# Mutations in an antibody Fv designed against a carboxymuconolactone decarboxylase-like protein

The target was a bacterial carboxymuconolactone decarboxylase-like domain-containing protein.

Target sequence: MKPRMNPYTVAPRTMQALMALQSYVNDCGLEHSLLELVKMRASQINGCAFCLNLHYTEARRQGESELRLQLLNAWRESPLYTARERAALAWTEALTLLAQTRAPDADYAELATHFDELERVNLTMAINTINAWNRIAVGFRSLHPVNE

Starting Fv, numbered sequentially along each chain: VH: DVQLQESGPSLVKPSQTLSLTCSVTGDSITNTAWSWIRKFPGNRLEYMGYVGRRGYTSYNPSLKSRISITRDTSKNQYYLDLNSVTTEDTATYYCANRIEGYWGQGTLVTVSA VL: DIVLTQSPATLSVTPGNSVSLSCRASQSFLGLIHWYQQKSHESPRLLIKAASLRASGIPSRFSGSGSGTDFTLSINSVETEDFGMYFCQQSFSAILTFGGGTKLEIK

Predicted complex (target, then binder):
Amino acid sequence: MKPRMNPYTVAPRTMQALMALQSYVNDCGLEHSLLELVKMRASQINGCAFCLNLHYTEARRQGESELRLQLLNAWRESPLYTARERAALAWTEALTLLAQTRAPDADYAELATHFDELERVNLTMAINTINAWNRIAVGFRSLHPVNE
Amino acid sequence: DVQLQESGPSLVKPSQTLSLTCSVTGDSITNTAWSWIRKFPGNRLEYMGYVGRRGYTSYNPSLKSRISITRDTSKNQYYLDLNSVTTEDTATYYCANRIEGYWGQGTLVTVSA
Amino acid sequence: DIVLTQSPATLSVTPGNSVSLSCRASQSFLGLIHWYQQKSHESPRLLIKAASLRASGIPSRFSGSGSGTDFTLSINSVETEDFGMYFCQQSFSAILTFGGGTKLEIK
């Protein structure tokens, strides 16, 4: 299995714009553990092995439970997630599958009970950026590193 | 413009708690994340941790349970407490805005008997 | 943790010449690397964010490049005010890490 090309080499300025947006998202004030769950869930839906490996490793480094990561794709059936986390995960699914879901009113209403207006914009942007990374990695077939 | 200023003691005895204050002007500390960083003799920088919008904290594992970062939004200040200090905690301590690259001037804290 | 290794530790240069400073990461991450300058008795100043974006007010002689695990800060036509310490820093992880620094000094 080989990458189709390296977008950082081909279009460094294009990639720079995405890196700058990701830097803001990481530092916008949402808790990092929540952002890693969002990134993991979107990456599961989009089938991005590169992003799954990257964010699984980061989540574990920051103390995230192995069990919470293993059950994340079935989070609706698990009591291991807080109401705030569940609201973010629902919104992540809604926007990752946007063409199918059309961002339902019920998901947004639940989001609004746990996230203020600024947080809802920043969470939406976090979802947007991980989906962009997923599309780049899957589309150009970026390989995850193989570590022990 | 955003300005950060560290304040606190310059000398702390071993086993005591190092306590510092960062006073922020030009922005509300509730808008983004705010950090503590230290520079050891020999120019090594160590990120200690941050406090985010809702008061969530994340700490460097190397500091384990010794560190606490808190804030008082009414004073627009955030704080560092580092427990059980040793001479190895002697460093210049900086407060910093996590995203915009604004740092305070730094304050040297010496830990000695 | 993400380890950042900077090289060389010290770089001596005659003003007017160009230099490149290296930062190597222990793992690949989304290019979320930043460069800081710290002159004697001053706070660190952000030069480059997200690998290649100059921070506000930073002269065009500073540029950043790189991806994967290898990142470079370039200074074209070094000026006397550029001497000091340079640090790379990653912002991918919740806990940021810094490289050990490169001292740029007059030859």

All structures and outcomes below were computed with a structural model and, though plausible, were not verified by experiment.

## Round 1: heavy-chain R54K and light-chain F92Y

In the starting design, the first template, heavy-chain R54 (CDR-H2) formed a salt bridge with target E119 and hydrogen-bonded to the backbone of target H114. Light-chain F92 (CDR-L3) lay against target L54, H55 and E58.

The variant ranked worse. Y92 added a hydrogen bond to target H55, and K54 paired with target D116 and E119, but the H114 bond disappeared, as did a backbone bond between heavy-chain R53 and target G29. These losses may have outweighed the gains.

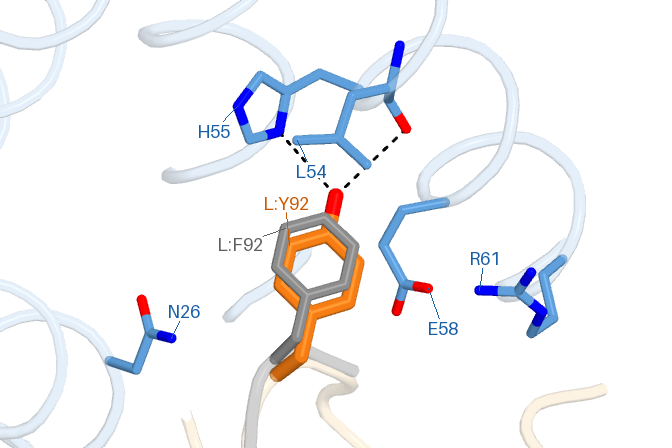
Light-chain F92Y, with the old side chain in gray, the new one in orange and target residues including L54, H55 and E58 in blue. In every panel, a dashed line is a polar contact in that particular model; the text follows the consensus of the predictions, so the two can differ.

## Round 2: heavy-chain R53Q and R54F

These adjacent CDR-H2 arginines formed salt bridges with target D116 and E119, respectively, and R53 also touched target G29 and L118.

Replacing both was predicted to diminish binding sharply. The Fv could not be placed reliably, plausibly because neutral side chains no longer complemented this acidic patch.

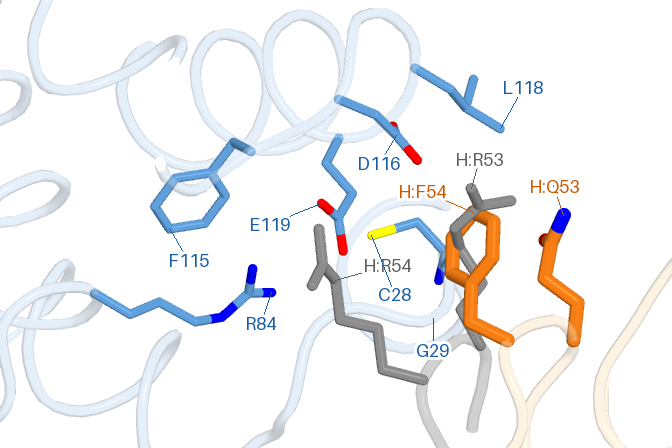
Heavy-chain R53Q and R54F near target G29, R84, D116 and E119.

## Round 3: light-chain L53Q and A94K

L53 (CDR-L2) rested on target Q16. A94 (CDR-L3) sat against target H32 and Q62, its backbone hydrogen-bonded to target E58.

This pair ranked far worse and gave no trustworthy binding geometry. Lysine may have been too long for the alanine's site, although its effect was not isolated.

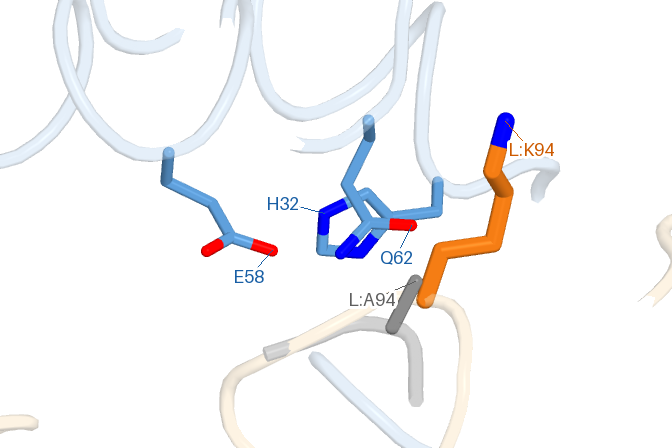
Light-chain A94K beside target H32, E58 and Q62.

## Round 4: heavy-chain R53W and light-chain L30I

Heavy-chain R53 paired with target D116, while light-chain L30 (CDR-L1) made hydrophobic contact with target L54 and W133.

Predicted binding was greatly diminished, and the new contacts were uncertain. Tryptophan could not supply the salt bridge, and branched isoleucine may also have fitted differently from leucine.

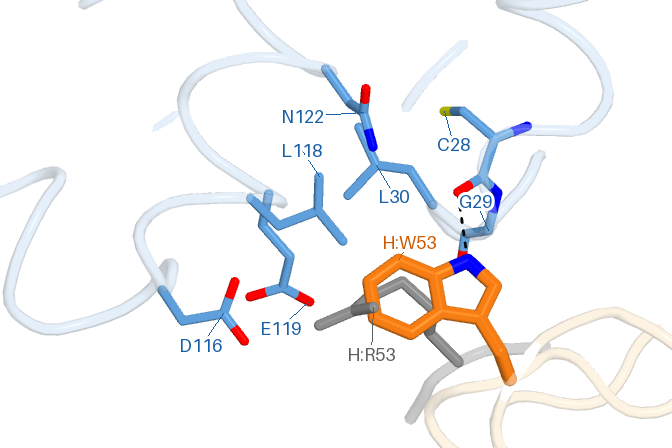
Heavy-chain R53W with target G29, D116, L118 and E119.

## Round 5: heavy-chain R53K and light-chain L32M

Besides pairing with target D116, heavy-chain R53 touched target G29 and L118. Light-chain L32 (CDR-L1) lay against a target helix at Q22 and S23.

The mutant ranked worse than the template. M32 kept the same partners, and K53 retained the salt bridge but exchanged target G29 and L118 for E119. Charge alone may therefore have been insufficient, though contacts with target Q16, M19 and D27 were also lost elsewhere.

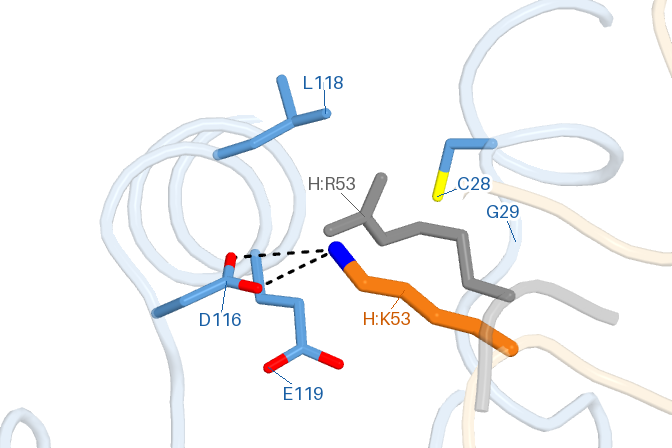
Heavy-chain R53K among target G29, D116, L118 and E119.

## Round 6: heavy-chain R98D and light-chain S93A

Heavy-chain R98 (CDR-H3) formed a salt bridge with target D27, and light-chain S93 (CDR-L3) hydrogen-bonded to target E58 and Q62.

Together, the mutations were predicted to diminish binding severely. No dependable complex emerged, but aspartate probably repelled target D27, and alanine lacked serine's hydrogen-bonding hydroxyl.

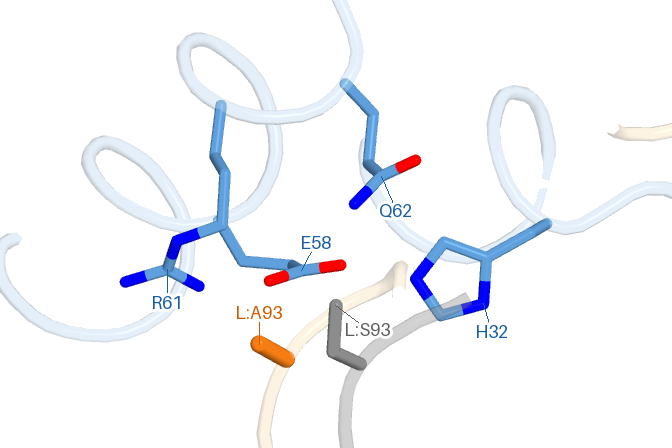
Light-chain S93A, overlaid on the template's pose, with target E58 and Q62.

## Round 7: light-chain S52N and F92R

S52 (CDR-L2) hydrogen-bonded to target Q16, and the F92 ring covered target L54, H55 and E58.

The result ranked far worse, with the orientation of the Fv unresolved. A flexible, charged arginine may have been a poor substitute for the ring, though asparagine could have contributed.

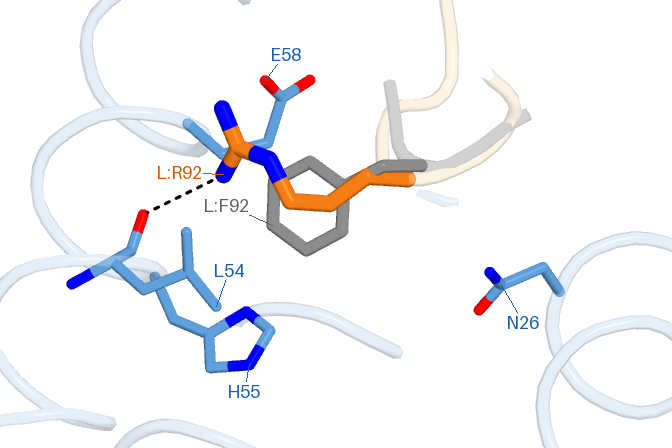
Light-chain F92R next to target L54, H55 and E58.

## Round 8: light-chain S93Y and A94Q

Both small CDR-L3 residues engaged target E58 and Q62, and A94 also touched target H32.

Enlarging them was predicted to diminish binding greatly. The model could not settle on an interface, perhaps because the loop lay too close to the target to accept the extra bulk.

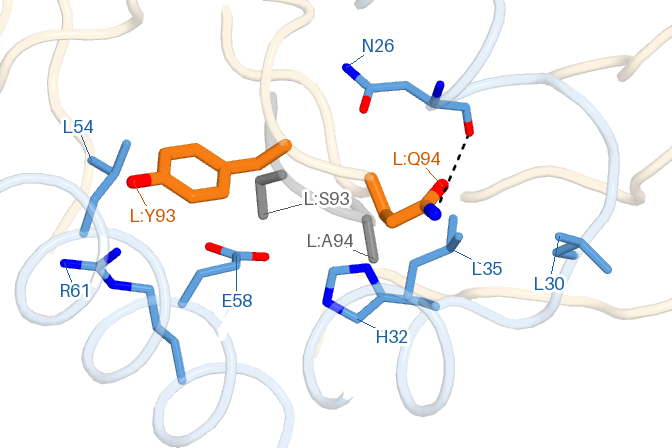
Light-chain S93Y and A94Q near target H32, E58 and R61.

## Round 9: heavy-chain N31S and I99T

N31 (CDR-H1) only grazed target C28, whereas I99 (CDR-H3) leaned on target Y24 and D27.

This variant ranked better and became the template. S31 remained peripheral, and T99 kept contact with target D27 but not Y24. The contacts did not explain the gain.

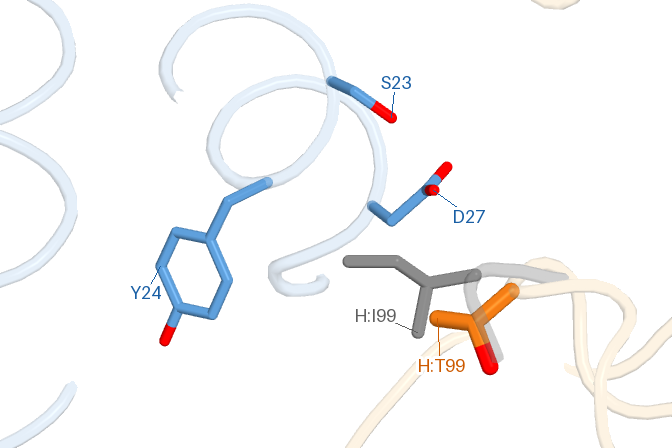
Heavy-chain I99T with target S23, Y24 and D27.

## Round 10: heavy-chain R54F and light-chain S91I

Heavy-chain R54 bonded to target E119 and H114 while lying near the like-charged target R84. The backbone of light-chain S91 (CDR-L3) hydrogen-bonded to target N26.

The combination ranked far worse than the new template and could not be positioned with confidence. Losing the arginine's polar bonds may have outweighed any relief of repulsion, and isoleucine may have crowded CDR-L3.

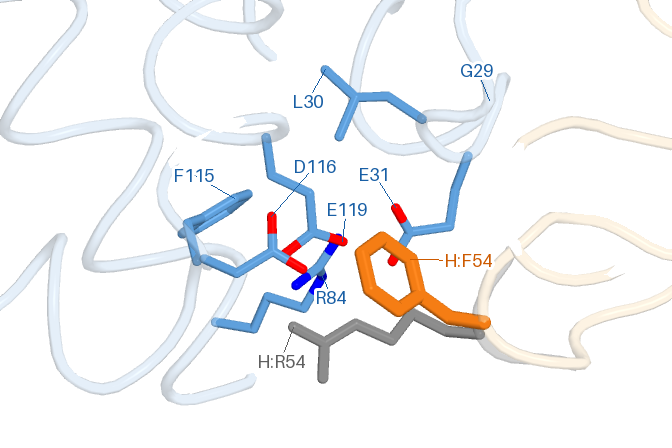
Heavy-chain R54F, overlaid on the template's pose, with target R84, D116 and E119.

## Round 11: heavy-chain A33L and light-chain F29I

Heavy-chain A33 (CDR-H1) scarcely reached target G29, and light-chain F29 (CDR-L1) had no consistent partner on the target.

These mutations were predicted to boost binding, and both were kept. L33 settled against target G29, while I29 still made no stable contact. Elsewhere, heavy-chain Y50 and T99 gained hydrogen bonds to target H32 and D27, respectively, and light-chain S93 lost its bond to target Q62. Leucine plausibly filled space beside the glycine, although an indirect effect of I29 remained possible.

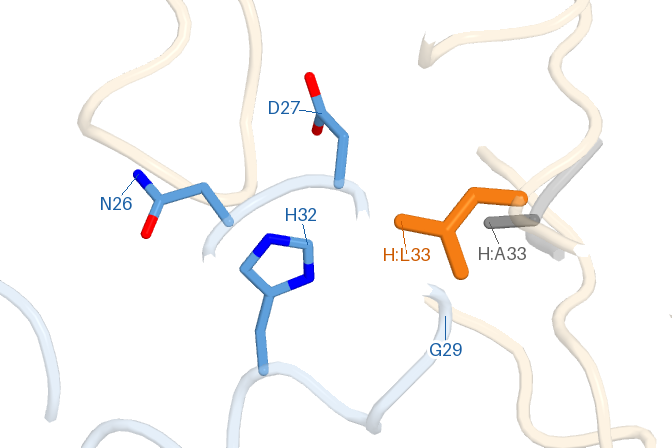
Heavy-chain A33L beside target D27, G29 and H32.

## Round 12: light-chain S52A and I95T

S52 hydrogen-bonded to target Q16, while I95 (CDR-L3) made no lasting contact with the target.

The pair ranked better and was carried forward. A52 now rested against target Q16, T95 hydrogen-bonded to target Q62, and light-chain S93 recovered its own bond to that glutamine. This polar network likely more than compensated for the hydroxyl removed from CDR-L2.

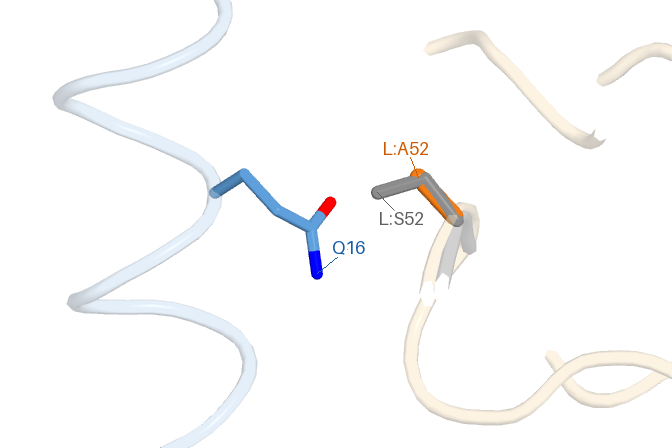
Light-chain S52A next to target Q16.

## Round 13: light-chain L32F and A94P

L32 contacted target Q22 and S23. A94 touched target H32 and Q62 and bonded through its backbone to target E58.

Predicted binding diminished steeply. F32 touched target M19 and Q22 but no longer S23. P94 preserved the packing but lost the bond to target E58, consistent with proline's lack of a backbone NH. Either change could have been responsible.

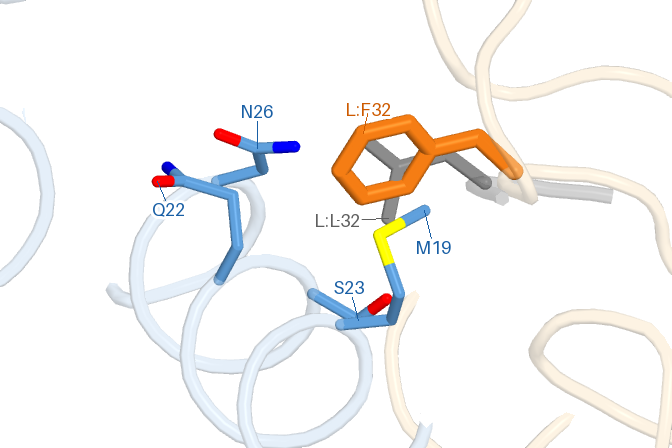
Light-chain L32F with target M19, Q22, S23 and N26.

## Round 14: heavy-chain T99L and light-chain S28I

Heavy-chain T99 lay against target D27, and light-chain S28 (CDR-L1) only brushed target F50 and L54.

The mutations were predicted to boost binding and entered the template. I28 packed against target F50, while L99 contacted target Y24 as well as D27. Covering these aromatic residues with aliphatic side chains probably helped, although round 9 had shown that a design could improve while losing the Y24 contact.

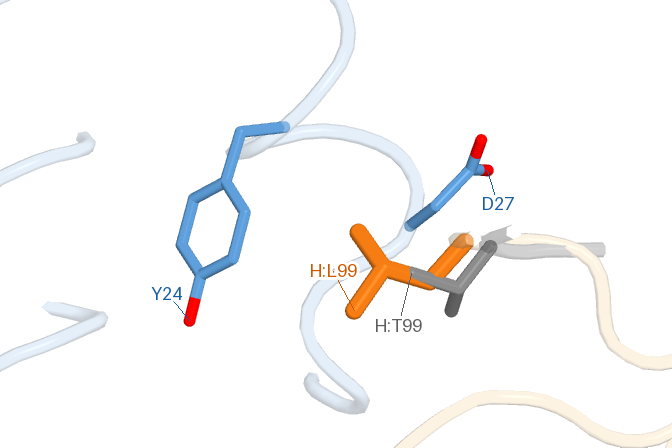
Heavy-chain T99L beside target Y24 and D27.

## Round 15: light-chain L32F and A51V

L32 sat on target Q22 and S23, and A51 (CDR-L2) made marginal contact with target Q16 and M19.

This variant ranked far worse. Both new residues kept the same partners, but light-chain I28, L30 and A52 lost contact with target F50, W133 and Q16, respectively. The added bulk may have shifted the light-chain loops. L32F was a suspect here as in round 13, but was never tested alone.

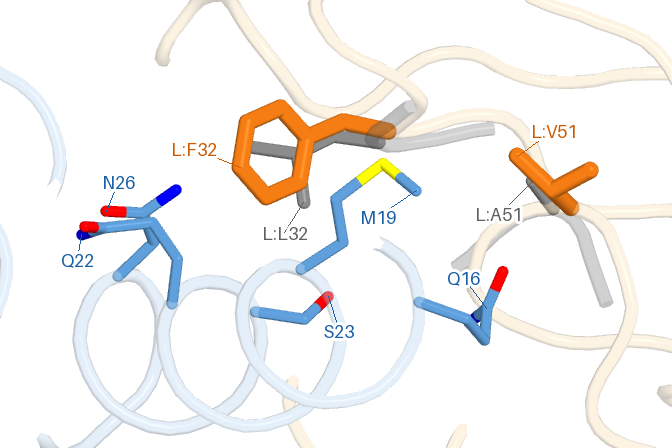
Light-chain L32F and A51V near target Q16, M19, Q22 and S23.

## Final design and the target's preferences

The best design came from round 14 and ranked far better than the start. It carried heavy-chain N31S, A33L and I99L (by way of threonine), and light-chain S28I, F29I, S52A and I95T.

Final sequence: VH: DVQLQESGPSLVKPSQTLSLTCSVTGDSITSTLWSWIRKFPGNRLEYMGYVGRRGYTSYNPSLKSRISITRDTSKNQYYLDLNSVTTEDTATYYCANRLEGYWGQGTLVTVSA VL: DIVLTQSPATLSVTPGNSVSLSCRASQIILGLIHWYQQKSHESPRLLIKAAALRASGIPSRFSGSGSGTDFTLSINSVETEDFGMYFCQQSFSATLTFGGGTKLEIK

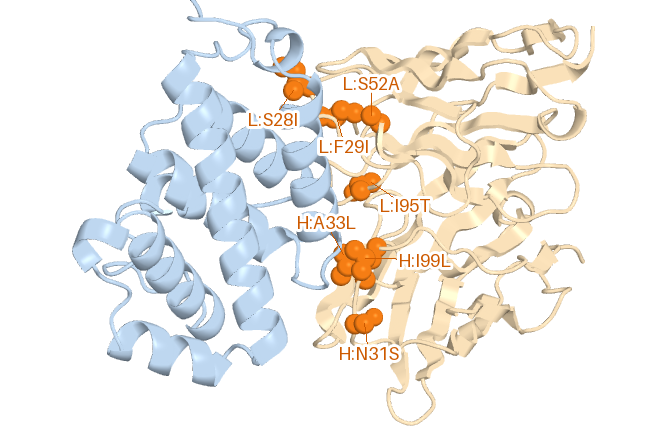
The final complex, with the target in pale blue, the Fv in pale orange and side chains that differ from the start as orange spheres.

Because mutations always came in pairs, preferences at single positions remained inferences. On the heavy chain, the predictions favored arginines at 53, 54 and 98, facing target D116, E119 and D27, and leucines at 33 and 99 against the target's Y24–G29 stretch.

On the light chain, they favored hydrophobic I28, L30 and F92 over the target patch formed by F50, L54 and W133, with leucine at 32 against target Q22 and S23. Compact residues suited light-chain 93–95, where serine and threonine supplied hydroxyls and alanine offered a backbone bond around target E58 and Q62. Alanine sufficed at light-chain 52.

The predictions disfavored variants that replaced those heavy-chain arginines, even with lysine at 53 or 54, as well as variants with larger side chains at light-chain 32, 91, 93 or 94, a charge at 92, or proline at 94.